The target was a tetratricopeptide repeat protein from Bacteroidota.

Target sequence: MTYTACNTSTKEVESHANTTQTESSTSNTDTQSTGSDAEIDEALANIEKGMVEGNMDLVMGGGIQKLLAVVRQDSNNVRAIYHLGLFSIESGQLEKAEKRFEKLILLQPENQEYQKTLADIREKLEKK

Starting nanobody, numbered sequentially along its chain: EVQLVESGGGLVQAGGSLRLSCVASGITDDIAFMAWYRQPPGNERDWVATIGVRRTQYADSVKGRFTVSRDNAKNTLYLQMNSLEPEDTATYYCWDLIRKIWGQGTLVTVSS

In silico complex, binder last:
């Protein structure tokens, strides 16, 4: 029941079945998006690591480009679109951010965060 | 054509200060996501600082001594360098992360 936590146990073992077992039925439906979720998780980790270490090739290539690839394969992927939208805001690409948050609201119309974020983006665009 | 031109480099004594400028020309948008890098003689280019819309990050070796700032009205990025040390000697480059263009560099030499 050990899961490979990480650090120095690279060559050891692994023989854990972590949560694989007991919850059988509900996880099946989420499996279809698991590959995208794993790629998004990796992209987000690369963005955070690259920003902290100053490795902008990692941020852009190992992060943003991976998120873009997810959206190219699944144009309705809320997680990927959201994080691309946040990056667009931070990088000052407000027209791109607007389009991404418009899409997010179309996909999840009751999400108040997306509504507020879009309003803030539009206010900044109007000051031009 | 978009170009980045650095200036402000020169020779300075250890403990001194310099302010570098990076002027962007040929663009119509703000310079919102920019970085400074430096290349010491005979070495690879090292990251110094990144500035986005809301966040600024610094390499550990320059924290507390260097400050990056931006003046969007002039499309100019600045690097204020204080308490300079000989190991800060390098050619300093600005980098536009969105447009993926480098400036030509400005040489800073810190003598002891």

All structures and binding effects described here were computed rather than measured.

## Variant 1: T50→A + R54→H

The predicted effect of T50→A + R54→H on binding was unfavorable. In CDR2 of the starting binder, T50 grazed target M56, while R54 made a backbone hydrogen bond to target E90 and lay near the like-charged target K124. The variant could not be placed reliably, leaving the cause unclear. The starting design remained the template, the best design so far.

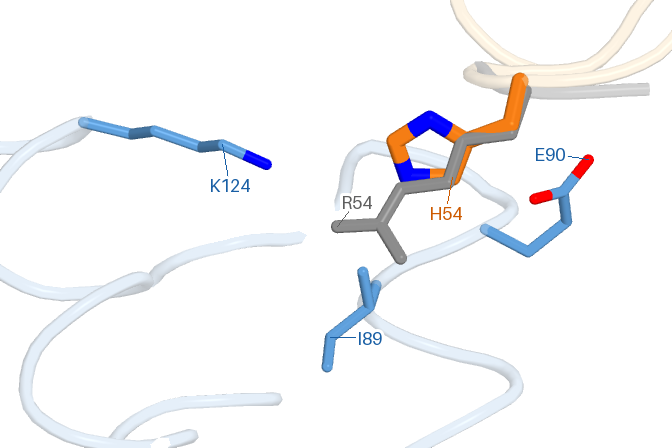
R54→H overlaid on the earlier pose, with the old side chain gray, the new one orange and target I89, E90 and K124 blue. Throughout, dashed lines are the polar contacts of just the one model drawn; a bond that most other predictions lack is treated as absent in the text.

## Variant 2: D30→N + A32→N + R54→E + I98→L

Following D30→N + A32→N + R54→E + I98→L, the nanobody was predicted to bind more strongly. Binder E54 kept the backbone hydrogen bond to target E90 and removed a plausible repulsion from target K124. In CDR1, N32 rested against target G92, which alanine had only brushed, while N30 made no lasting contact. In CDR3, L98 met target S91 and Q93 as isoleucine had. No change could be credited alone, and all four entered the template.

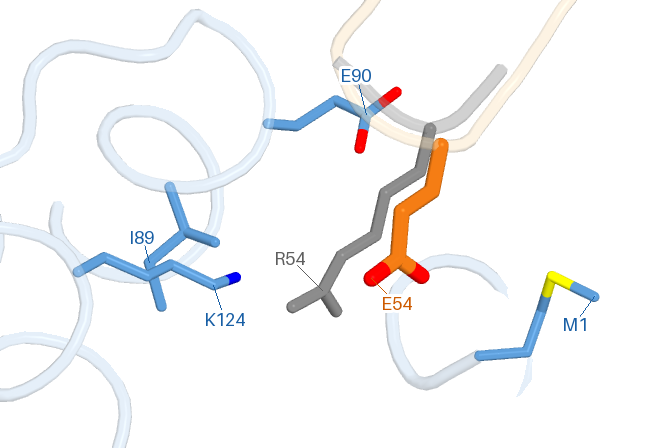
R54→E with target M1, I89, E90 and K124.

## Variant 3: D29→Y + N32→Y + V53→I + L98→G

Predicted affinity for D29→Y + N32→Y + V53→I + L98→G fell sharply, and no dependable complex emerged. Glycine removed the binder side chain that had met target S91 and Q93, and tyrosine at binder position 32 may have been too large beside target G92. Neither explanation was tested separately, and the template was retained.

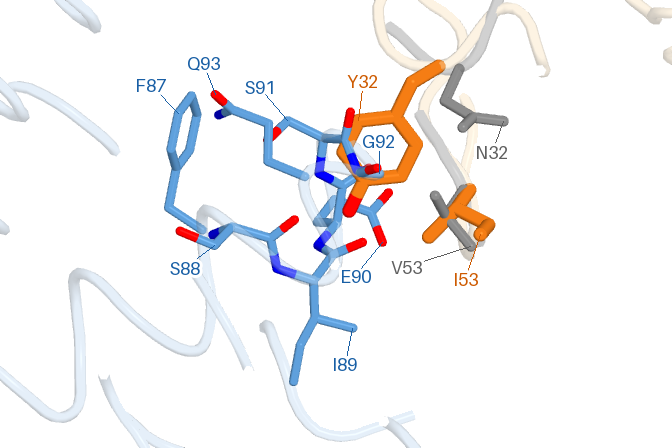
V53→I and N32→Y overlaid on the earlier pose, beside target F87 through Q93.

## Variant 4: N32→Y + V53→N + E54→D + L98→Y

The computed effect of N32→Y + V53→N + E54→D + L98→Y on binding was strongly unfavorable. All four binder positions had touched the target, with V53 and E54 hydrogen-bonding through their backbones to target E90. The tyrosines may have crowded target S91 to Q93, but the model was too uncertain to show this. The changes were dropped.

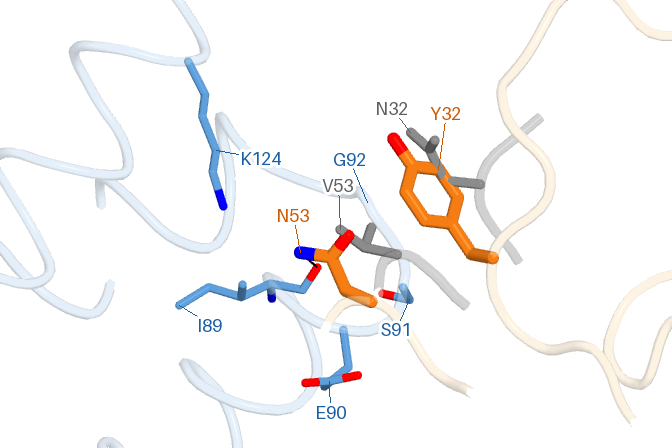
V53→N and N32→Y with target I89 through G92 and K124.

## Variant 5: D29→E + G52→D + V53→Y + E54→R

After D29→E + G52→D + V53→Y + E54→R, modelled binding was much weaker, and the template stood. Binder D52 would have put a negative charge near target E90, and binder R54 would have restored a positive one near target K124. Without a trustworthy pose, neither repulsion could be distinguished from the bulk of binder Y53.

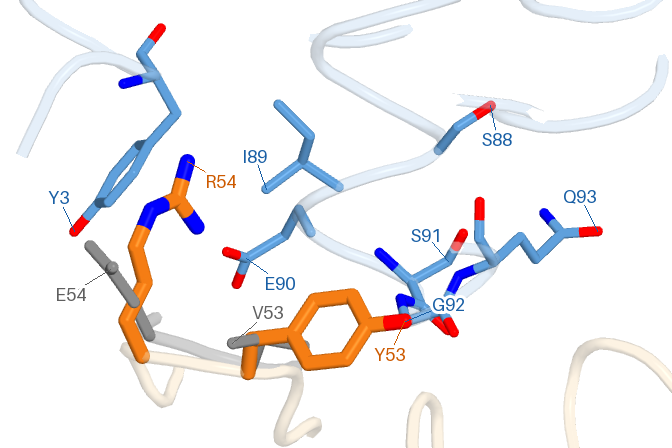
V53→Y and E54→R overlaid on the earlier pose, with target Y3 and S88 through Q93.

## Variant 6: L97→V

Predicted affinity for the L97→V variant rose. This CDR3 residue lay against target M56 both before and after, but the binder shifted on the target. The shorter valine may have allowed a better fit while preserving hydrophobic contact with the methionine. V97 was carried forward.

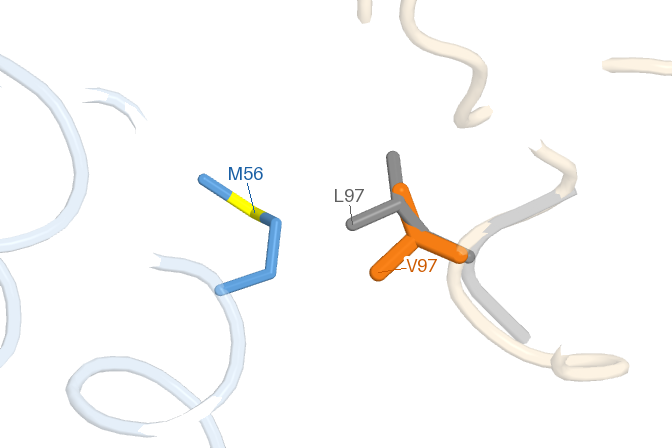
L97→V beside target M56.

## Variant 7: R55→Q + V97→A

R55→Q + V97→A had a strongly unfavorable predicted effect on binding. In a shifted pose, Q55 in CDR2 kept arginine's contacts with target E90 and added target Y3. Binder A97 lost target M56, which binder W95 now touched. Alanine was plausibly too short to reach the methionine, although the glutamine could have contributed to the loss. Neither change was kept.

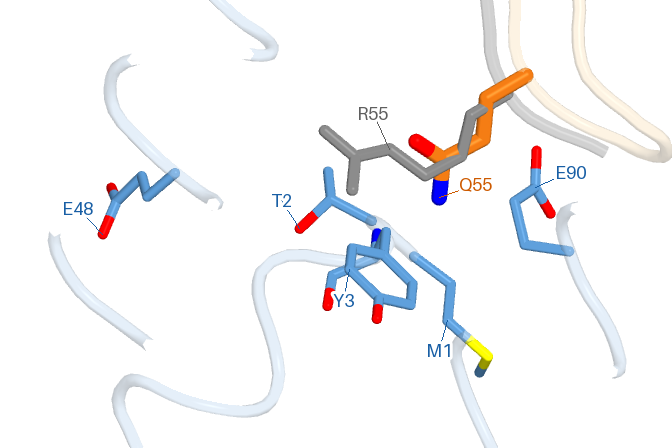
R55→Q with target M1, T2, Y3, E48 and E90.

## Variant 8: G52→L

Following G52→L, the nanobody was expected to bind far more weakly. The CDR2 glycine had only skimmed target E90, and the leucine variant found no convincing pose. The loop, as it then stood, may have lacked the room or flexibility for a large side chain. The template kept G52.

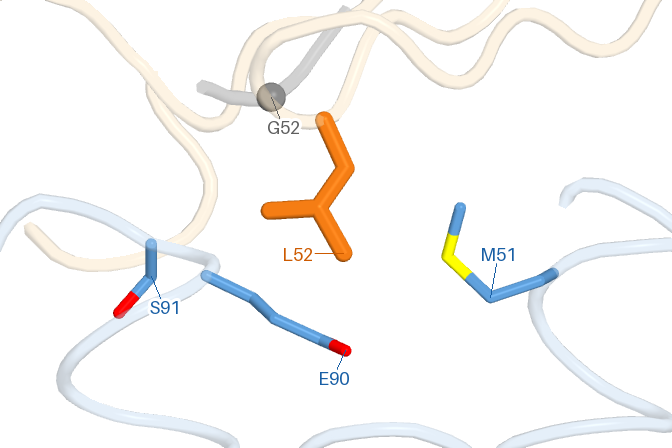
G52→L with target M51, E90 and S91.

## Variant 9: L98→V

Predicted affinity for L98→V dropped steeply. Binder L98 had reached target F87, S91 and Q93, whereas valine reached only Q93. The pose moved, bringing binder W95 onto target M56 and ending the packing of binder R55 against target E90. Leucine's extra length appeared necessary to reach the aromatic ring, and it stayed in the template.

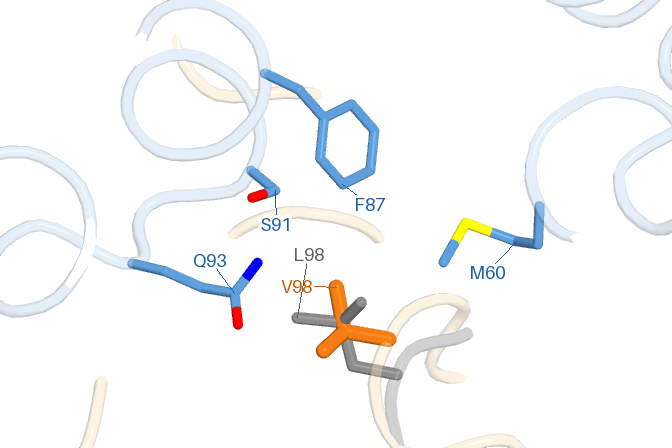
L98→V with target M60, F87, S91 and Q93.

## Variant 10: F33→I

The modelled effect of F33→I on binding was highly unfavorable. F33 in CDR1 had lain against target M51, F87 and S91, and no reliable pose was found without it. A smaller, branched side chain probably could not replace a flat ring beside methionine and phenylalanine. F33 was retained.

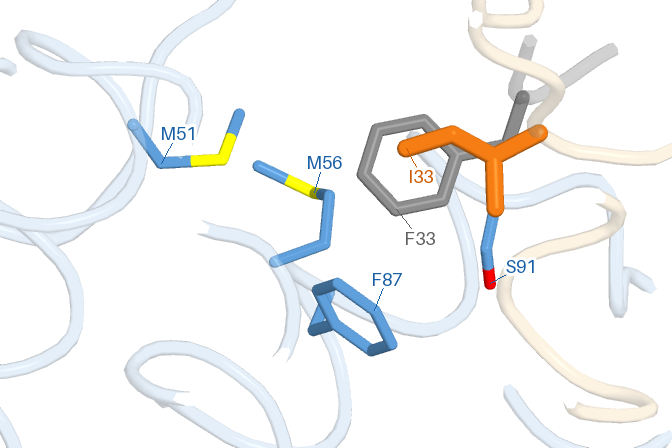
F33→I with target M51, M56, F87 and S91.

## Variant 11: I31→T

With I31→T, the nanobody was predicted to bind more strongly. Neither residue at this CDR1 position contacted the target consistently, so the effect was probably indirect. As the pose shifted, binder R55 stopped packing against target E90, formed a salt bridge with target E48 and settled against target M51. The contacts did not explain why threonine prompted this move. T31 joined the template.

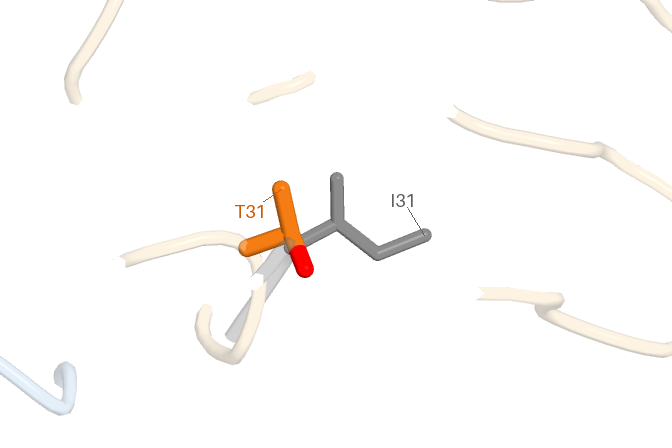
I31→T, with no target residue near enough to be drawn.

## Variant 12: G52→L + V53→G

Predicted affinity for G52→L + V53→G rose greatly. Binder L52 nestled among target M51, F87, E90 and S91, while binder G53 preserved the backbone-to-backbone hydrogen bond with E90. Binder N32 gained a hydrogen bond to the backbone of target E90 and contact with target S91, and binder F33 exchanged target S91 for V59. Binder E54 lost its bond to target E90, and framework W47 left target V52.

Because G52→L alone had been strongly unfavorable, the neighboring glycine probably supplied the room or flexibility that leucine needed, although T31 had also arrived in the meantime. This variant became the template.

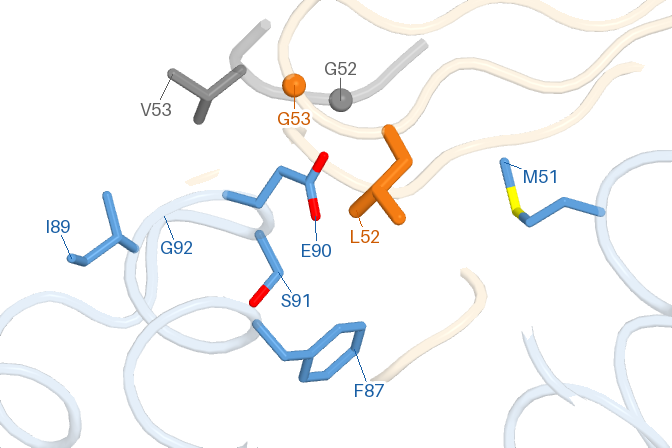
G52→L and V53→G with target M51, F87 and I89 through G92.

## Variant 13: N30→P + F33→L + L52→I + L98→V

The predicted effect of N30→P + F33→L + L52→I + L98→V on binding was severely unfavorable. Binder P30 lost the hydrogen bond to target G92, and L33 no longer reached target M51, M56 or V59. Binder I52 and V98 both lost target F87, and the bonds from binder N32 and G53 to target E90 disappeared. Poorer hydrophobic coverage was a likely cause, though only L98→V had been tested alone, on an earlier template. None was kept.

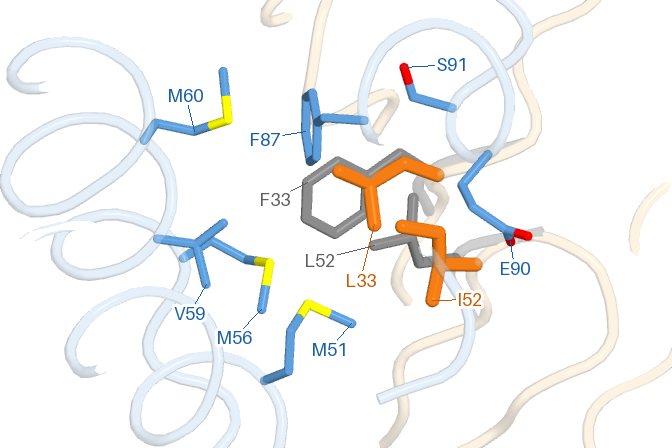
F33→L and L52→I with target M51, M56, V59, M60, F87, E90 and S91.

## Variant 14: N30→L

Following N30→L, computed binding was about as strong as before. Leucine lost asparagine's packing and hydrogen bond with target G92, while binder N32 traded its bond to target E90 for a backbone-to-backbone bond with target S91. The lost contacts therefore seemed dispensable or compensated. The template was unchanged.

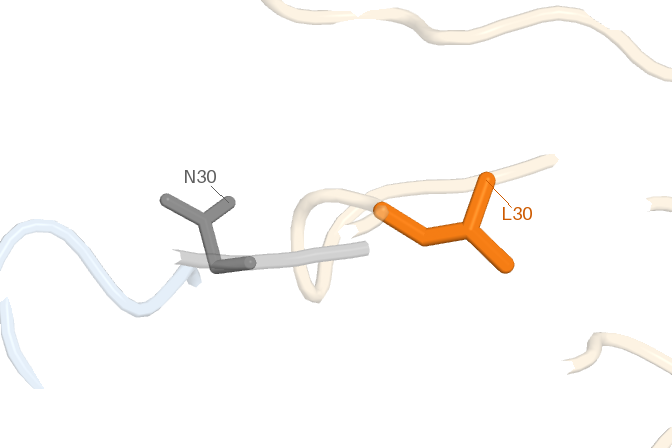
N30→L, with the old binder overlaid on the new pose and no target residue near enough to be drawn.

## Variant 15: F33→Y

Predicted affinity for F33→Y went down. The ring kept target M56, V59 and F87 but exchanged M51 for M60, and binder T50 lost target M51 and M56. New contacts from binder A35 and Y37 to target M56, and from binder R55 to target E90, evidently did not compensate. The hydroxyl was perhaps poorly suited to this nonpolar patch, and the template kept phenylalanine.

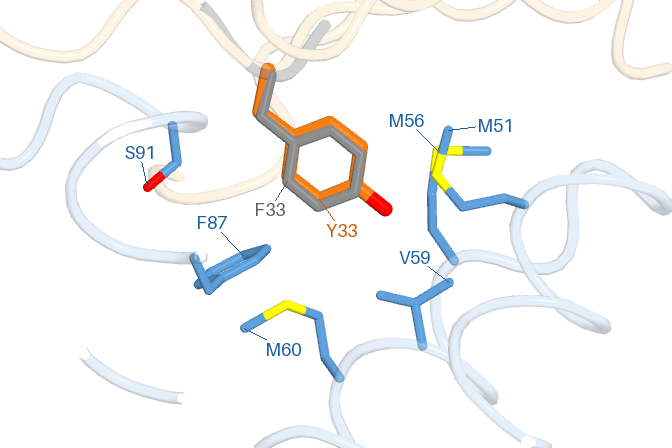
F33→Y with target M51, M56, V59, M60, F87 and S91.

## Variant 16: N30→S

The predicted effect of N30→S on binding was essentially null. Serine still touched target G92 but made no hydrogen bond to its backbone, again suggesting that this bond contributed little. N30 was retained.

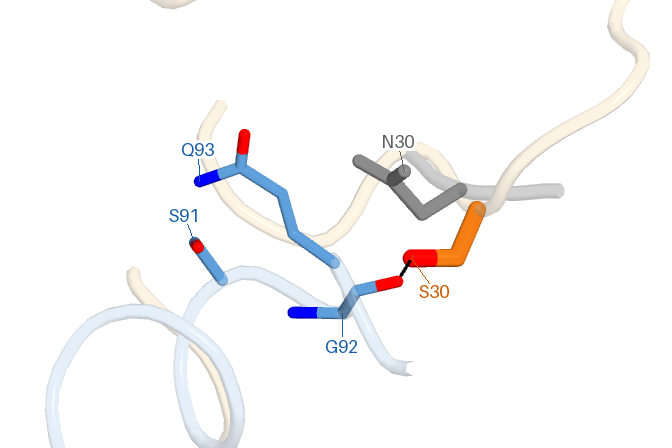
N30→S with target S91, G92 and Q93.

## The design and the target's preferences

Variant 12 was the best overall, with predicted binding far stronger than at the start and a confidently modelled interface. It carried D30→N + I31→T + A32→N + G52→L + V53→G + R54→E + L97→V + I98→L.

Final sequence: EVQLVESGGGLVQAGGSLRLSCVASGITDNTNFMAWYRQPPGNERDWVATILGERTQYADSVKGRFTVSRDNAKNTLYLQMNSLEPEDTATYYCWDVLRKIWGQGTLVTVSS

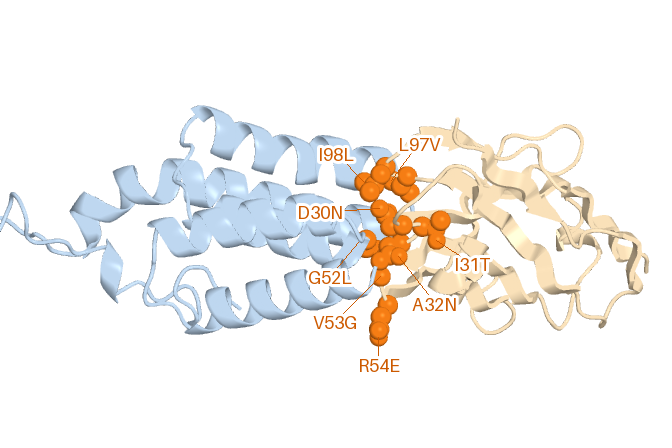
The final complex, with the target pale blue, the binder pale orange and side chains differing from the start as orange spheres.

The predictions favored closely fitted hydrophobic side chains over target M51, M56, V59, M60 and F87. On the binder, these were phenylalanine at 33, valine at 97, leucine at 98 and leucine at 52 paired with glycine at 53. Around this core, binder N32 and G53 hydrogen-bonded to the backbone of target E90, and binder R55 paired with target E48 once T31 was present. Binder position 30 tolerated asparagine, leucine or serine.

The predictions disfavored isoleucine or tyrosine at binder position 33, valine at 98, and leucine at 52 introduced alone. Less certainly, because the evidence came from combined changes, they also argued against tyrosine at 32, alanine at 97 and a positive charge at 54 near target K124.